A nanobody against a DUF2846 domain-containing protein from Pseudomonas

Target sequence, possibly one domain of the protein: MKRTVGLLALIGALHGCASVPMGDQATDNEMKRFGTIPDMSRIYIYRNETMGAAIKMTVTIDGRVIGATAANTYLVADVPAGPHTIGSDAENLTMLKVNTLPGKNIYVWQEVKMGFGYARSQLHLVPEAEGKEGVLETKLASSL

Starting nanobody (VHH) sequence: EVQLVESGGGLVQAGGSLRLSCVASGITFGINFMAWYRQPPGNERDWVATIQGEGLYYADSVKGRFTVSRDNAKNTLYLQMNSLEPEDTATYYCWDPKKLIWGQGTLVTVSS

The site on this Pseudomonas protein lay mainly on β-strands, which presented T58, T60, R64, V65, D89, L93 and M95, with D62 and G63 in a connecting loop. Residues are numbered sequentially along each chain, so the nanobody's numbers do not follow an antibody scheme.

In the starting binder, F33 of CDR1 rested against target T58, T60 and D89, and framework W47 against target G63 and R64. CDR2 supplied two hydrogen bonds, from T50 to the backbone of target G63 and from Q52 to target T60, while its Y57 covered target D62, G63 and M95. In CDR3, W95 and P97 met target V65, and K98 hydrogen-bonded to the backbone of target A90.

All structures and binding outcomes described here were computed, not measured. Each candidate was made by mutating the best binder so far, called the reference, and was compared with it.

1. I31F+G53V enlarged two binder residues: I31 in CDR1, which had no lasting contact with the target, and G53 in CDR2, which grazed target L93. The predicted consequence was that binding worsened greatly. The candidate could not be placed reliably on the target. Added bulk may have disturbed either loop, but the effects of the two mutations could not be separated.

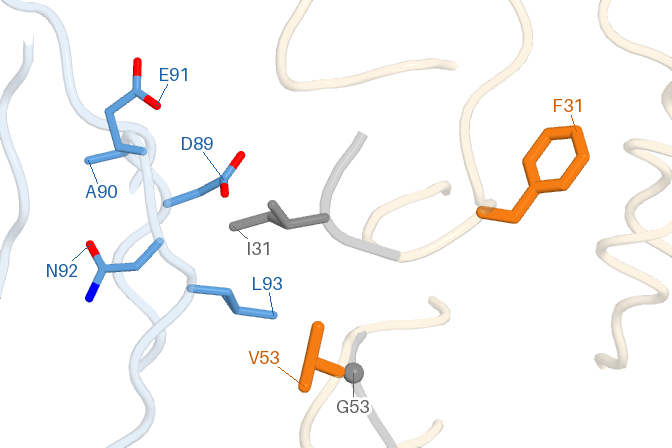
I31F+G53V laid onto the reference pose, with old side chains in gray, new ones in orange and target residues D89 to L93 in blue. In every panel, a dashed line is a polar contact in that particular model; some don't hold up in repeat predictions, and the text doesn't count them.

2. F33L replaced the CDR1 ring that lay against target T58, T60 and D89 with a smaller aliphatic side chain. This candidate was expected to bind more tightly than the reference, and took its place. L33 kept the contacts with target T58 and D89 but left T60. Elsewhere, binder W95 reached target L144, and binder K98 settled against target D89 and formed a salt bridge with it. The smaller residue may have given CDR3 room to approach, so that part of the benefit arose away from the mutation.

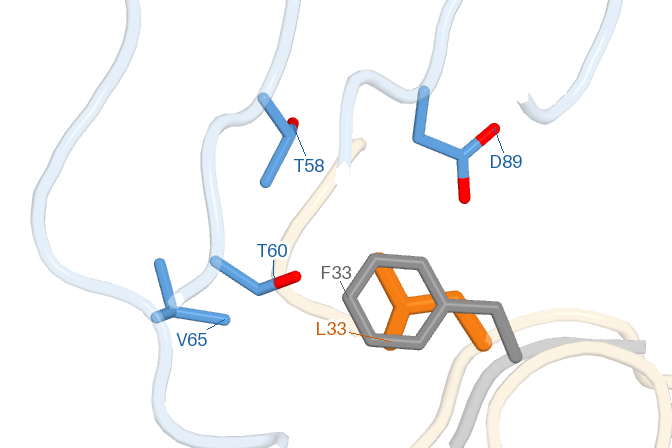
F33L beside target T58, T60, V65 and D89.

3. L33I+Y57L altered the CDR1 leucine touching target T58 and D89, together with the CDR2 tyrosine lying over target D62 and G63. The candidate showed much poorer predicted binding, and no dependable bound arrangement emerged. Isoleucine branches closer to the backbone than leucine, and leucine lacks the flat face of tyrosine. Either change of shape could have spoiled the fit.

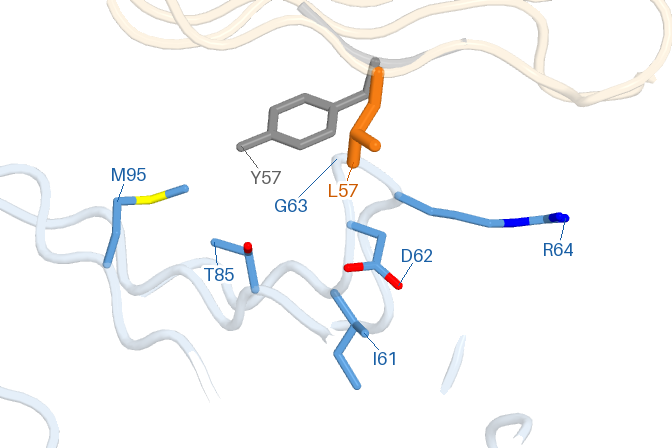
Y57L laid onto the reference pose, near target D62, G63, T85 and M95.

4. G53M+Y57T changed two CDR2 residues, the glycine at the edge of target L93 and the tyrosine on target D62 and G63. In the prediction, binding deteriorated sharply. The binder's position was too uncertain for contacts to be read. Threonine probably could not cover the target loop as a ring did, although the loss of the glycine may have mattered as much.

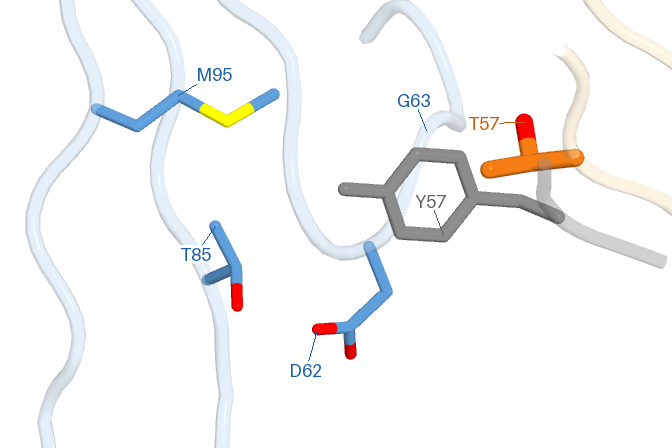
Y57T with target D62, G63, T85 and M95.

5. G53R, made alone, put a long, positively charged side chain where the binder had only brushed target L93. The candidate was expected to bind far more weakly than the reference, and it yielded no convincing complex. A change at position 53 was therefore enough to do harm. Glycine takes little space and permits backbone angles that other residues resist, and CDR2 may have depended on either property.

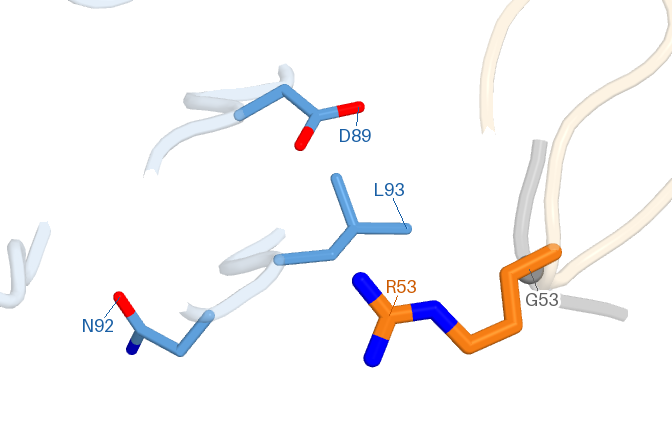
G53R near target D89, N92 and L93.

6. T50Y replaced the CDR2 threonine that sat against target G63 and hydrogen-bonded to its backbone. Modelled binding was much poorer, with no well-defined placement on the target. Because a glycine leaves the target's main chain exposed, a short hydroxyl side chain can approach it closely. Tyrosine carries its hydroxyl much farther out, and probably both lost the bond and crowded the loop.

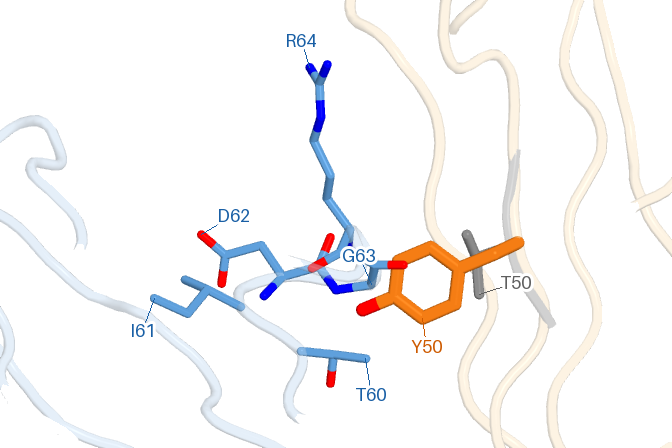
T50Y laid onto the reference pose, facing target residues T60 to R64.

7. N32R lengthened and charged a CDR1 residue that had made only glancing contact with target L93. The computed result was that binding worsened. R32 found no steady partner. Binder L33 gained a contact with target V65, but binder Q52 lost both its hydrogen bond and its packing with target T60, and binder K98 no longer lay against target D89. The arginine seemed to have unsettled nearby contacts while contributing none of its own.

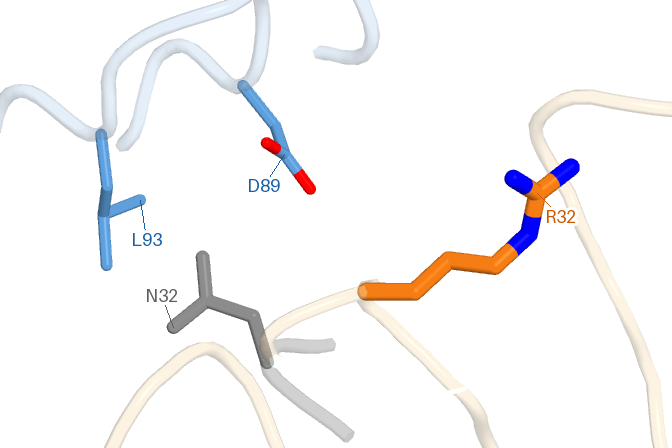
N32R with target D89 and L93.

8. L33R introduced a positive charge at the CDR1 position adjoining target T58 and D89. Compared with the reference, the candidate was expected to hold the target far more weakly. The nearby aspartate might have offered a salt bridge, but no credible bound structure was obtained. The space that suited leucine was probably too confined for a long side chain whose charge is costly to remove from water.

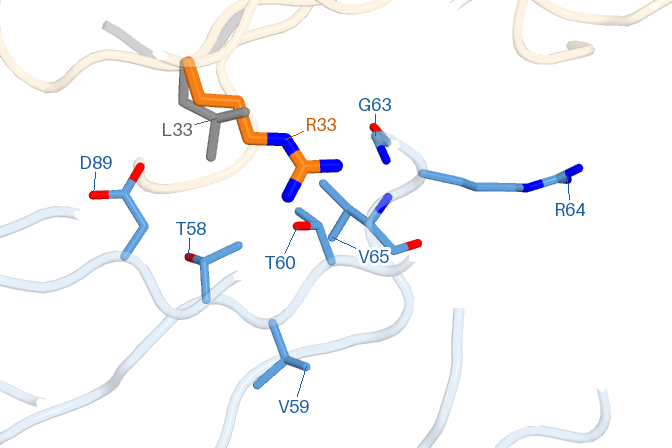
L33R laid onto the reference pose, among target T58, T60, V65 and D89.

9. Y57Q exchanged the CDR2 ring covering target D62 and G63 for a flexible amide. The candidate showed a large loss of predicted binding, and its orientation on the target was unresolved. Unlike the earlier leucine and threonine mutations here, this one was tested alone. It suggested that the target loop favored a broad, flat partner, which a polar chain could not replace.

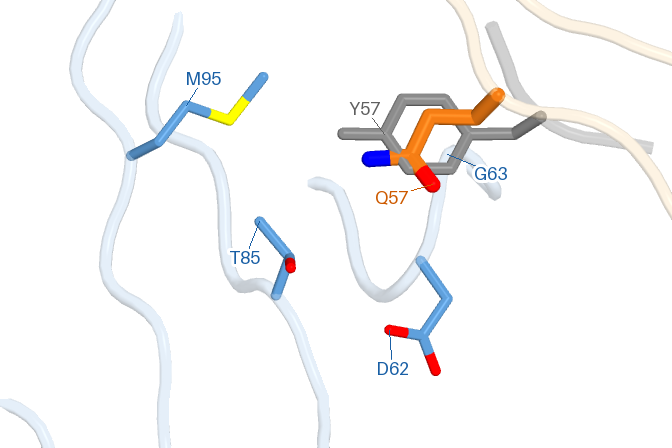
Y57Q with target D62, G63, T85 and M95.

10. L100R placed a charge on a CDR3 residue that had made no consistent contact with the target. Binding was predicted to worsen. R100 reached target P21, but it also came close to the positive charge of target K56. Repulsion between the two plausibly outweighed the added packing.

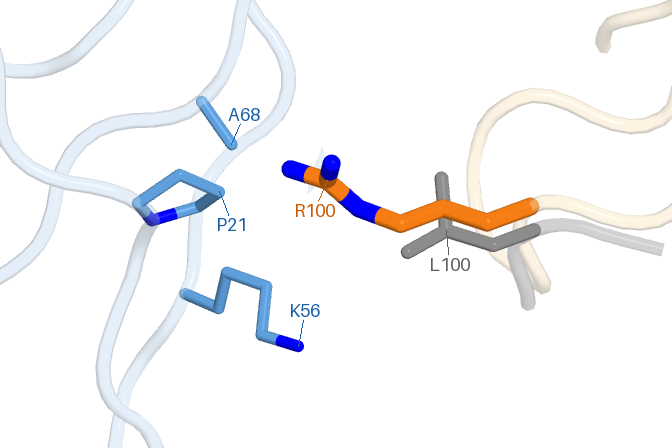
L100R near target P21, K56 and A68.

11. Q52M removed the CDR2 amide that hydrogen-bonded to target T60 and lay against T60, L93 and M95. The candidate was expected to bind more tightly and became the reference, now carrying F33L+Q52M. M52 touched the same target residues without the hydrogen bond, while binder K98 lost its packing against target D89. Methionine is close to glutamine in length but nonpolar, and probably better matched a patch formed by leucine, methionine and the methyl group of threonine. The hydrogen bond may never have repaid the cost of burying an amide there.

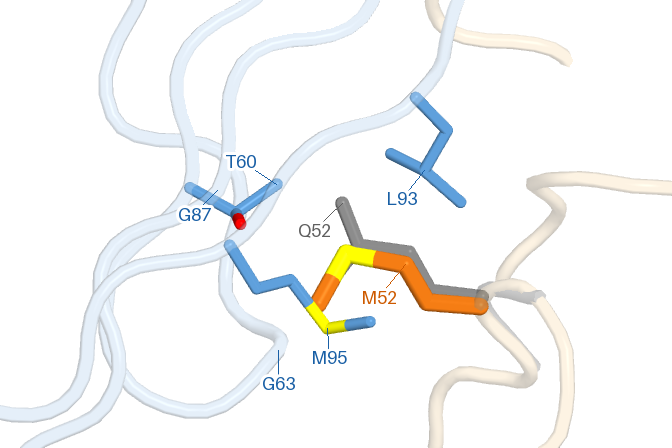
Q52M with target T60, L93 and M95.

12. M52R+P97I altered the CDR2 methionine on target T60, L93 and M95, along with the CDR3 proline on target V65. Computed binding was far poorer, and no trustworthy pose was found. A charge on the largely nonpolar patch was one likely cause, and loss of proline's restraint on CDR3 another. This pair did not distinguish between them.

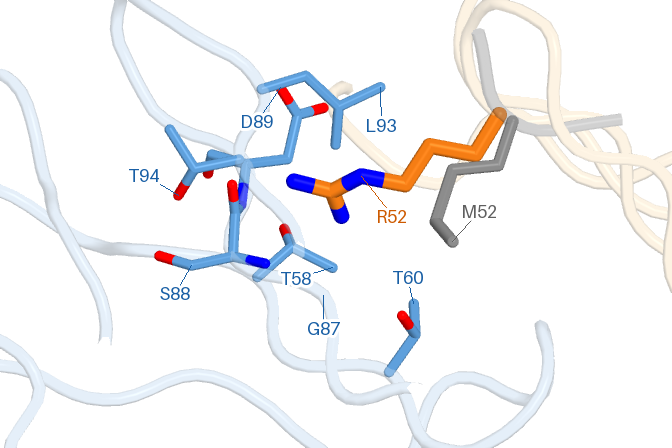
M52R laid onto the reference pose, near target T58, T60, D89 and L93.

13. G53L put a hydrophobic side chain on the CDR2 glycine that skimmed target L93. The predicted effect was a steep fall in binding. L53 still made only marginal contact with target L93, while binder N32 gained packing and a hydrogen bond with target D89. These contacts did not explain the loss. Since every candidate lacking G53 had fared badly, strain in the loop's backbone was a reasonable inference.

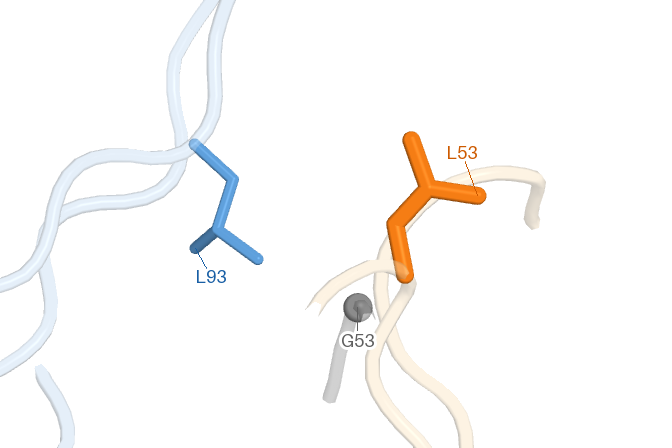
G53L beside target L93.

14. M52S+L100F shortened the CDR2 residue lying on target T60, L93 and M95, and enlarged the CDR3 leucine that by then lightly touched target K56. The candidate was expected to bind much more weakly than the reference, and could not be positioned with any certainty. Serine was probably too short and polar to cover the methionine's patch, though a cost from the phenylalanine could not be excluded.

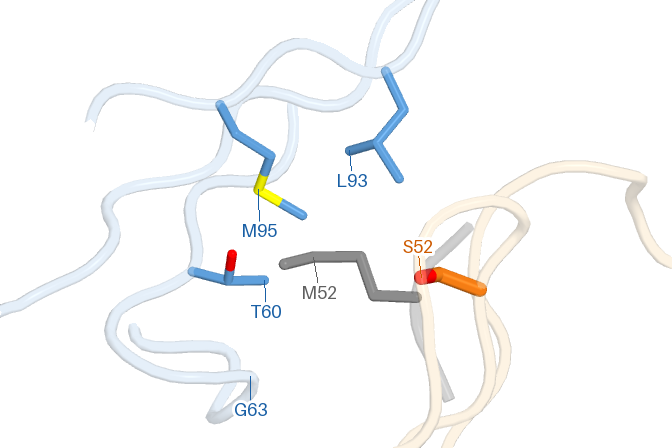
M52S with target T60, G63, L93 and M95.

15. L33A cut the CDR1 leucine, which in this reference rested on target D89, back to a methyl group. The candidate showed much poorer binding in the model. The backbone of A33 hydrogen-bonded to target D89, and binder N32 also bonded to and lay against that aspartate, but binder K98 lost its salt bridge to it. The new bonds apparently did not make up for the lost bridge and nonpolar bulk. Together with the phenylalanine and arginine results, this pointed to a preference for a medium-sized hydrophobic residue.

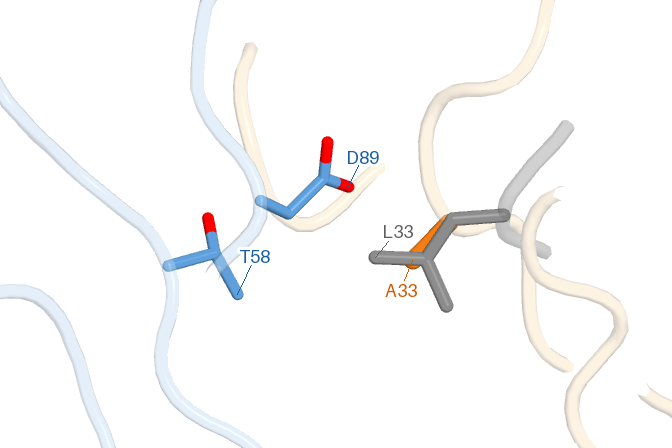
L33A with target T58 and D89.

16. Y57F+P97D removed the hydroxyl from the CDR2 ring on target D62 and G63, and replaced the CDR3 proline on target V65 with an acidic residue. Predicted binding improved, and the candidate became the reference. The binder shifted on the target. F57 retained the loop contacts and added target T85, while D97 hydrogen-bonded to target T58 and lay against both T58 and D89, despite the latter's like charge. The backbone of binder L33 gained a hydrogen bond to target D89. In exchange, binder W95 left target V65 and L144, and binder K98 lost its salt bridge. The preserved ring and new hydrogen bonds may have supported a better overall fit, but neither mutation could be credited alone.

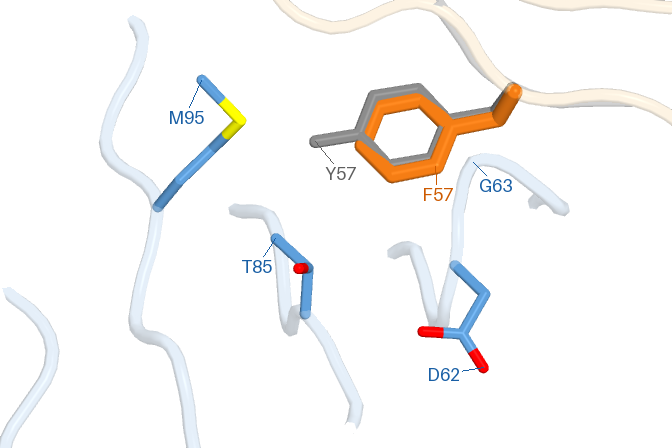
Y57F, with the earlier binder laid onto the new pose, near target D62, G63, T85 and M95.

The best design overall carried F33L+Q52M+Y57F+P97D. It was predicted to bind far better than the starting nanobody, and its interface was modelled with confidence.

Final sequence: EVQLVESGGGLVQAGGSLRLSCVASGITFGINLMAWYRQPPGNERDWVATIMGEGLFYADSVKGRFTVSRDNAKNTLYLQMNSLEPEDTATYYCWDDKKLIWGQGTLVTVSS

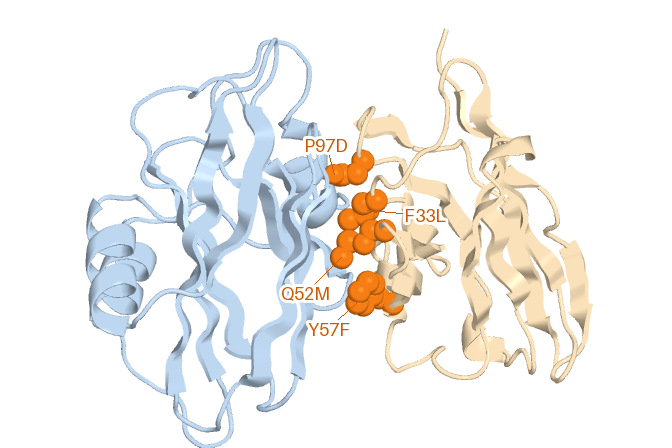
The whole final complex, with the target in pale blue, the binder in pale orange and the side chains of F33L+Q52M+Y57F+P97D as orange spheres.

The predictions favored a binder that fitted closely against the target's strands and the loop at D62 and G63. At binder position 33, beside target D89, leucine did better than phenylalanine, alanine or arginine. At position 52, nonpolar methionine suited target T60, L93 and M95 better than a hydrogen-bonding glutamine. The target loop was best served by an aromatic ring at binder position 57 and a short hydrogen-bonding threonine at 50, with W47 alongside. Aspartate at binder position 97 provided a bond to target T58, although it was tested only with F57. In the final pose, binder R45 and W102 also met target L7, and binder L100 met target A13, but the value of these contacts was not tested.

The predictions disfavored replacing binder G53, putting a bulky ring at 50, or removing the ring at 57. Arginine lowered predicted binding wherever it was introduced alone, at binder positions 32, 33, 53 and 100, whether it lay near an acidic or a basic target residue. On this surface, the size and shape of a side chain appeared to be a better guide than the prospect of an extra hydrogen bond or charge pair.